User: The target is ribonuclease VapC from Betaproteobacteria.

Target sequence: MTAPASIAQSPLYLLDTNIVSHMMKDGLGRAAQRGYELAQTHPQARIVTSIIVQCELLLGLRKYPSARMQQAYAAQMARLLVLPFDTAAAEAYARLRATLERQGTPMGANDLLIAAQALAIGATVVSADAAFARVPGLQVSNWLA

Starting minibinder sequence: SKEELKELAEEVVELYEEGKKTGDYEKFQEKLREFIEKVENTADPFILMYLDGFLDNPDGGITPEELRKALKAAI

Reply: All structures and binding effects discussed here come from computation, not measurement.

User: The first trial is K69L, in binder helix 4. Is my colleague right that it binds more poorly than the starting design?

Reply: The start has no reliable pose, so K69's contacts are unknown. Yes, predicted binding is weaker. The variant cannot be placed reliably either, leaving the loss unexplained. The start remains the baseline.

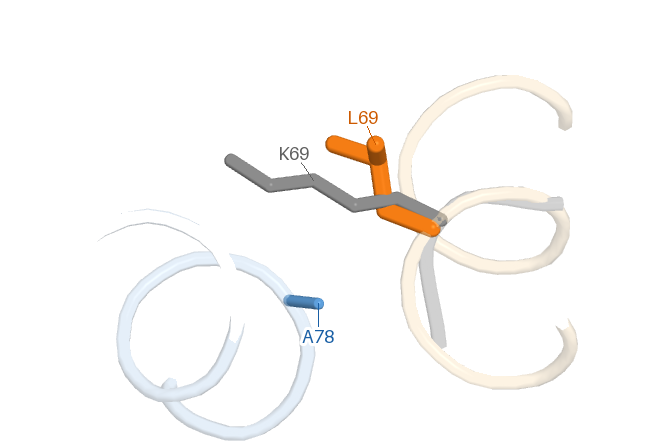
K69L near target A78, with the old binder laid onto the new pose, the old side chain gray, the new one orange and the target residue blue. Only one of the repeated predictions is pictured each time, with dashes for its possible hydrogen bonds; the description keeps to bonds found in a majority of the models.

User: Y50, in binder helix 3, likewise has no known partners. Indicate whether Y50M raises, lowers or preserves binding.

Reply: It lowers predicted binding. The pose stays uncertain, so no contact can be blamed.

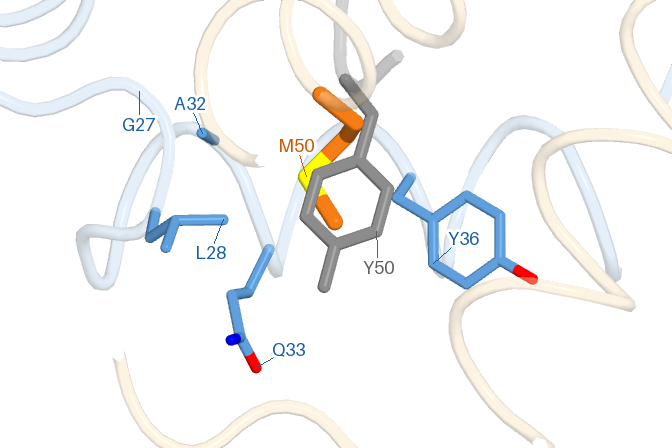
Y50M with target G27, L28, A32, Q33 and Y36.

User: Could P45W, at another helix 3 position with unknown contacts, cost the binder some grip?

Reply: Yes, the modelled grip loosens, again without a trustworthy pose to show why.

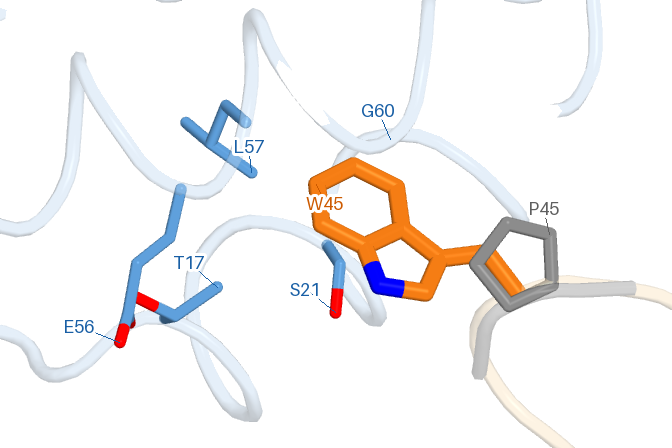
P45W near target T17, S21, E56, L57 and G60, with the old binder laid onto the new pose.

User: Binder D44 lies in a loop, its partners also unknown. Is D44H expected to increase affinity?

Reply: Yes, a large increase is expected, and D44H enters the baseline. The binder now has a defined pose, with H44 resting against target A39 and P43 and hydrogen-bonding to the backbone of target A45. Histidine probably suits this largely nonpolar spot because it can both pack and hydrogen-bond, whereas a charged aspartate is costly to bury.

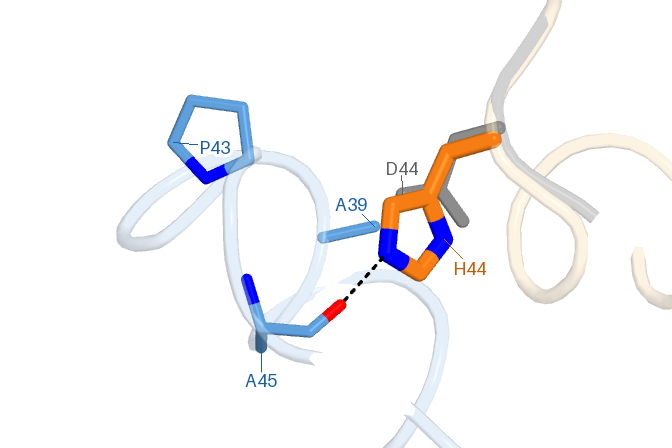
D44H with target A39, P43 and A45.

User: E66, in binder helix 4, makes no lasting target contact. Would one anticipate E66Q binding less well than the baseline?

Reply: No, comparable binding is expected. Glutamine also stays clear of the target, so the charge seems unimportant. E66 is kept.

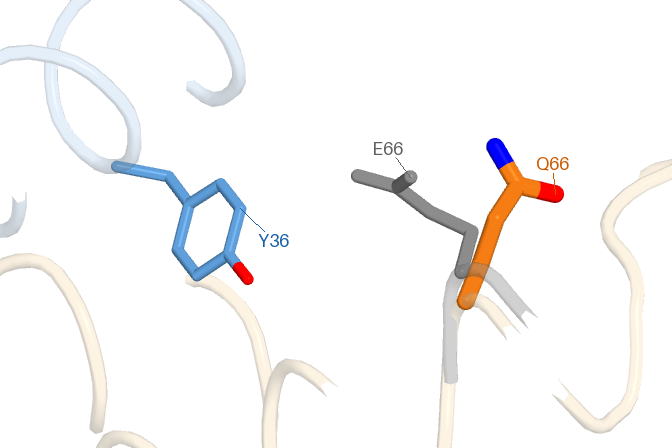
E66Q with target Y36.

User: F46, in binder helix 3, lies against target L15, G35, I47 and W143. Is F46M predicted to be the better binder?

Reply: Yes, predicted better, making the baseline D44H+F46M. Methionine keeps target G35, I47 and W143 and reaches M23 in place of L15. Its flexible chain may fit this hydrophobic pocket better than a rigid ring.

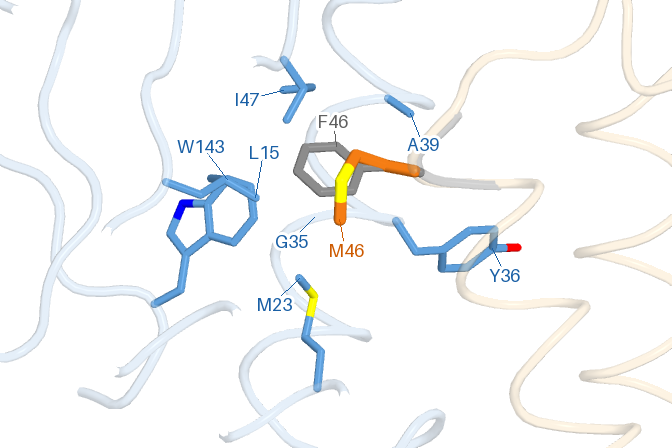
F46M with target L15, M23, G35, I47 and W143 among the residues drawn.

User: Binder Y50 now sits against target L28, A32 and Y36. My colleague thinks Y50G binds more poorly than the baseline. Is that true?

Reply: Yes, the predicted loss is large. Glycine only grazes target G27. Removing the side chain gives up its packing, and glycine may also destabilize helix 3.

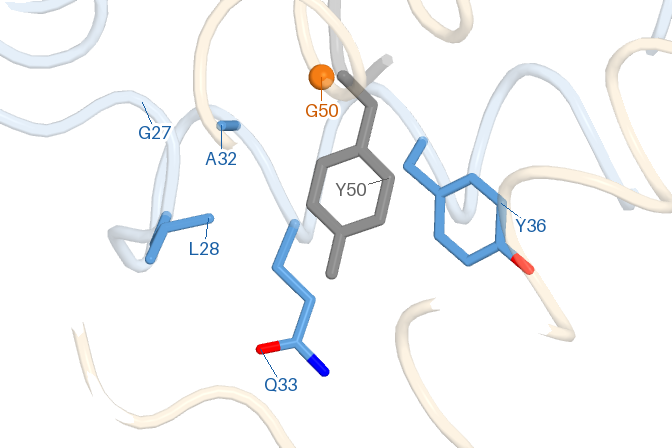
Y50G with target G27, L28, A32, Q33 and Y36.

User: For that same tyrosine, indicate whether Y50L raises, lowers or preserves binding.

Reply: It preserves computed binding. Leucine retains target Y36, while binder N57 picks up target L28. A sizeable hydrophobic side chain can apparently suffice in this pose, although methionine fares worse in the poorly defined starting design. Y50 stays.

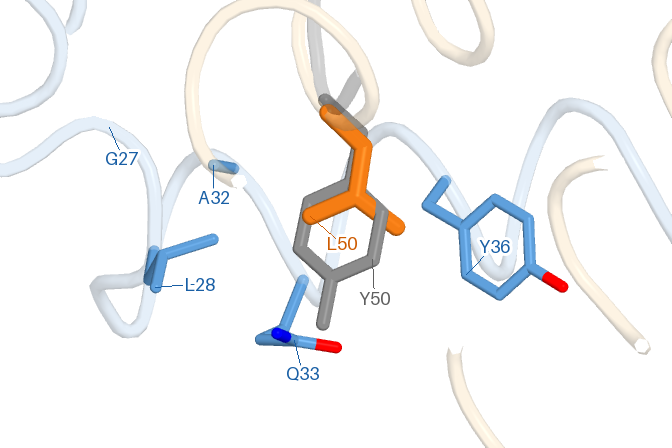
Y50L with target G27, L28, A32, Q33 and Y36.

User: In this baseline, binder K69 just brushes target Y36. Could K69A cost some grip?

Reply: No, the modelled grip stays as before. Alanine brushes the same residue, suggesting that the long lysine adds little in this pose. The baseline is unchanged.

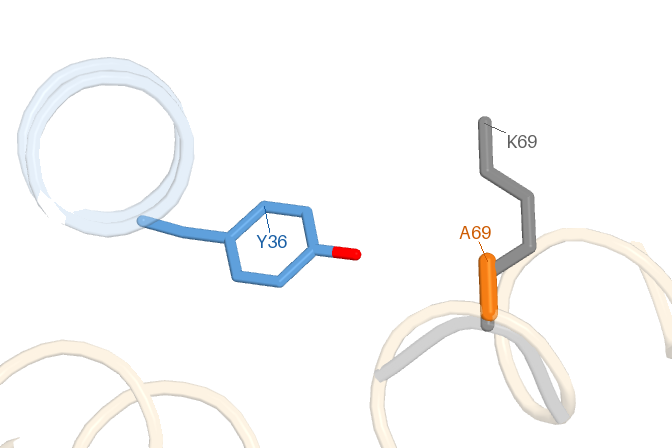
K69A with target Y36.

User: F54, in binder helix 3, leans on target L28. Is F54I expected to increase affinity?

Reply: Yes, an increase is expected, and the baseline becomes D44H+F46M+F54I. Isoleucine hardly reaches target L28, so the contacts do not explain the gain.

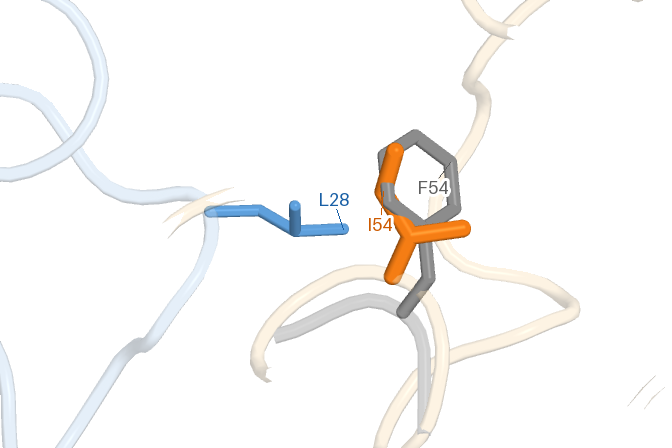
F54I with target L28.

User: A70, in binder helix 4, nestles against target Y36 and hydrogen-bonds to it through the binder backbone. Would one anticipate A70W binding less well?

Reply: Yes, predicted binding is much weaker. Tryptophan still contacts target Y36, but the hydrogen bond disappears. Its bulk probably prevents the close approach that alanine allows.

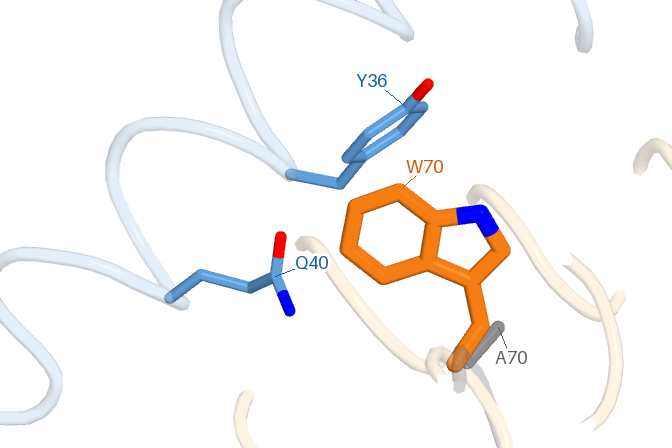
A70W with target Y36 and Q40.

User: G53, in binder helix 3, lightly touches target G27 and L28. Is G53N predicted to bind better?

Reply: No, predicted worse. Asparagine packs against both and hydrogen-bonds to the G27 backbone, and binder M49 gains target Q76. However, binder E40 loses its salt bridge to target R79, and binder M46 loses target W143. The added side chain may shift the binder away from more valuable contacts.

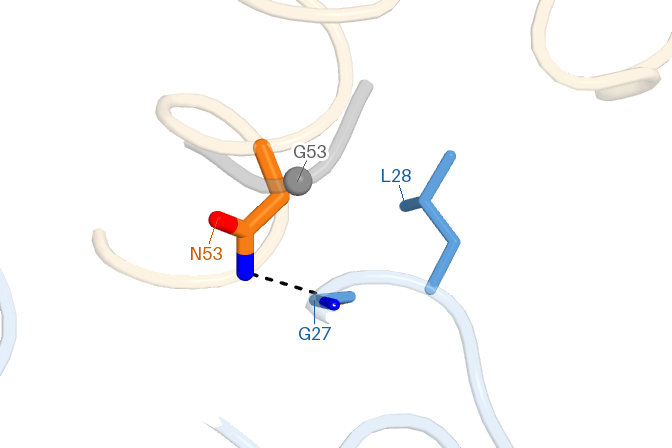
G53N with target G27 and L28.

User: E37, in binder helix 2, has no consistent target partner. Does E37K weaken binding, as my colleague suspects?

Reply: No, predicted binding is comparable. Lysine finds no partner either, which probably explains why reversing the charge is tolerated. E37 is kept.

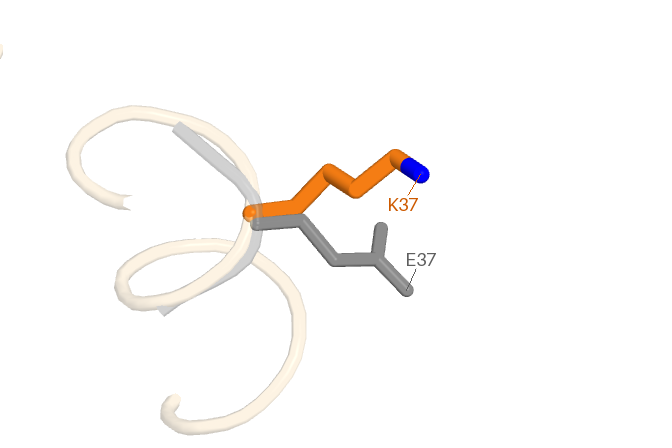
E37K, with no target residue close enough to draw.

User: Binder P45 now skims target R79. Indicate whether P45W raises, lowers or preserves binding on this baseline.

Reply: It lowers predicted binding sharply. Tryptophan contacts target I47, R79 and L80 and hydrogen-bonds to the backbone of target I47. Yet binder E40, M46 and M49 lose target R79, W143 and L80, respectively. The large ring likely wedges its neighbours away from their partners.

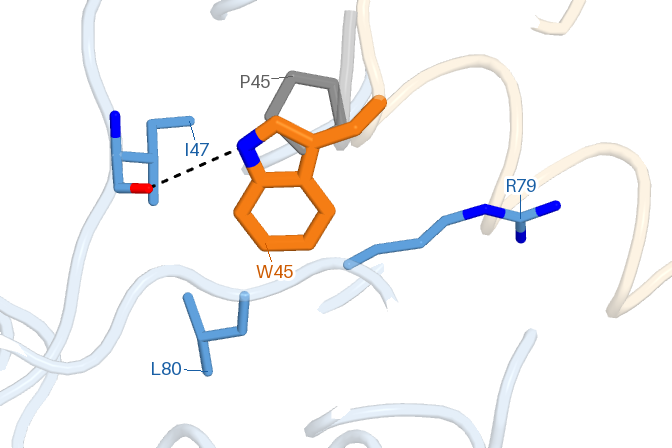
P45W with target I47, R79 and L80.

User: L48, in binder helix 3, rests against target R79. Could L48E cost some grip?

Reply: Yes, the computed grip loosens. Glutamate keeps that contact and forms a salt bridge with target R79, but binder E40 loses its own. The two acids probably compete for one arginine, so the binder gives up a hydrophobic side chain merely to relocate a bridge.

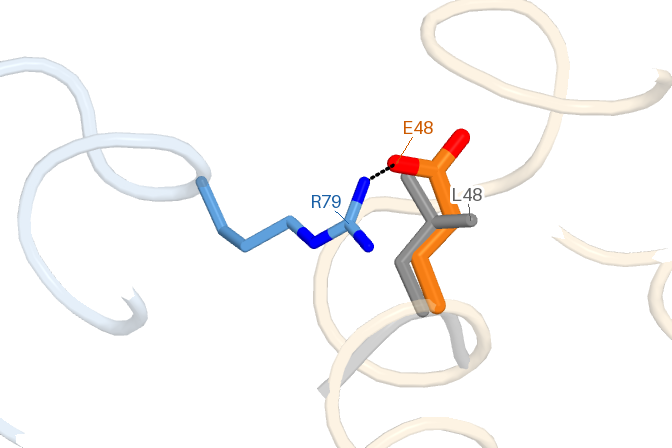
L48E with target R79.

User: Binder K69 now grazes target Y36 and Q40. Is K69R expected to increase affinity?

Reply: No, no change is expected. Arginine makes the same faint contacts, consistent with a peripheral position. K69 stays.

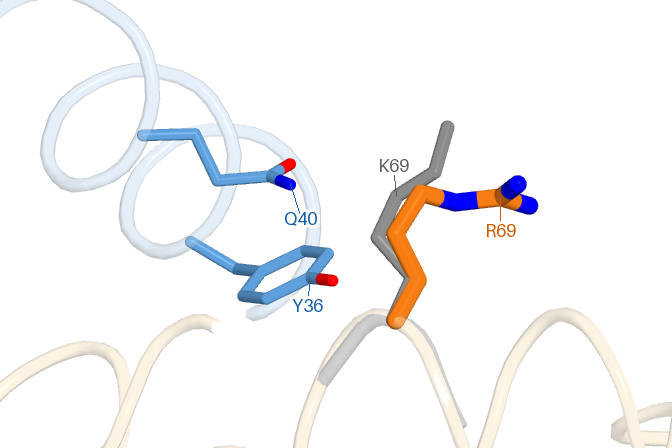
K69R with target Y36 and Q40.

User: G60, in a binder loop, only just reaches target L28. Would one anticipate G60S binding less well?

Reply: No, comparable binding is predicted. Serine's contact is equally slight. Binder I54 gains packing against target L28 while binder I62 loses it, perhaps an even exchange. The substitution is not carried forward.

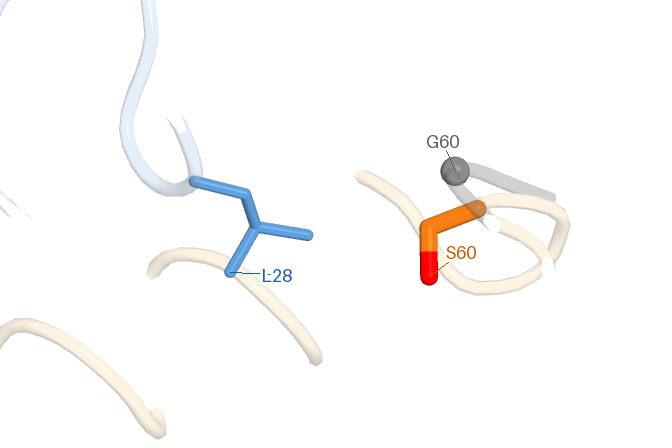
G60S with target L28.

User: The binder's own I47, in helix 3, contacts target Y36 and A39. Is I47V predicted to be the better binder?

Reply: No, predicted comparable, so isoleucine stays. The shorter valine loses target A39 but keeps Y36, which appears to be enough.

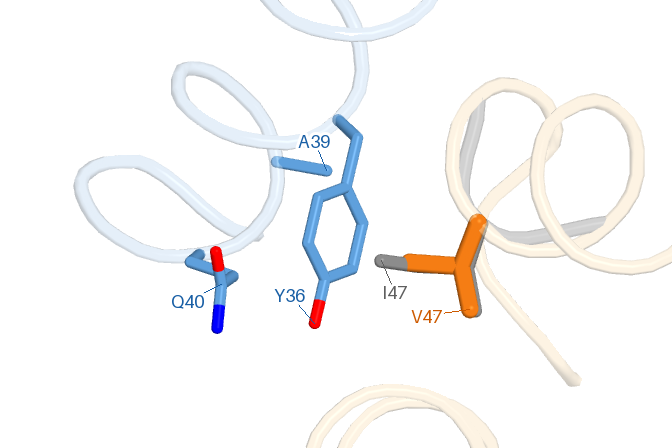
Binder I47V with target Y36, A39 and Q40.

User: Which design ranks best overall?

Reply: D44H+F46M+F54I, which has a confidently modelled interface and is predicted to bind far better than the start.

Its sequence: SKEELKELAEEVVELYEEGKKTGDYEKFQEKLREFIEKVENTAHPMILMYLDGILDNPDGGITPEELRKALKAAI

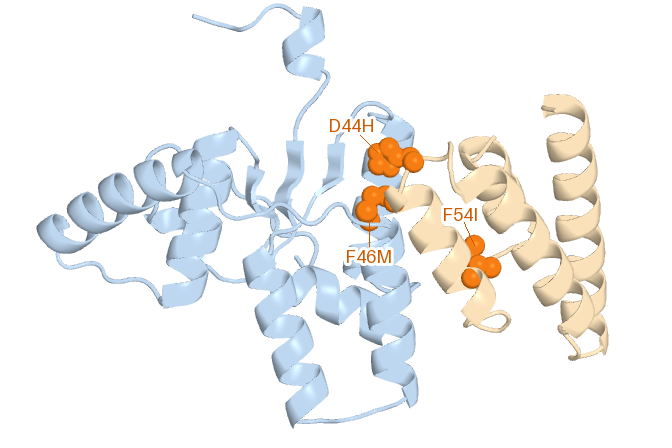
The whole complex, with the target pale blue, the binder pale orange and the D44H+F46M+F54I side chains as orange spheres.

User: What does this target want from a binder?

Reply: The predictions favor a mostly hydrophobic face on helix 3, flanked by polar anchors. Histidine at binder position 44 brings the largest predicted gain, packing against target A39, P43 and I47 and hydrogen-bonding to the A45 backbone. At binder 46, flexible methionine is favored over phenylalanine in the pocket of target M23, G35, I47 and W143. Isoleucine is favored over phenylalanine at binder 54, for unclear reasons.

Around target Y36, the models favor tyrosine or leucine at binder 50, isoleucine or valine at binder 47, and a small alanine at binder 70. Target R79 is held by salt bridges from binder E40 and D52 and by packing from binder L48 and M49, while binder N57 and I62 cover target L28. Of these, only L48 is tested directly. Binder positions 37, 60, 66 and 69 tolerate the substitutions tried once the pose is defined.

The predictions argue against tryptophan at binder 45 or 70, glycine at 50, asparagine at 53 and a competing acid at 48. A new hydrogen bond or salt bridge can accompany weaker predicted binding when existing contacts are lost, so each substitution is best judged across the whole interface.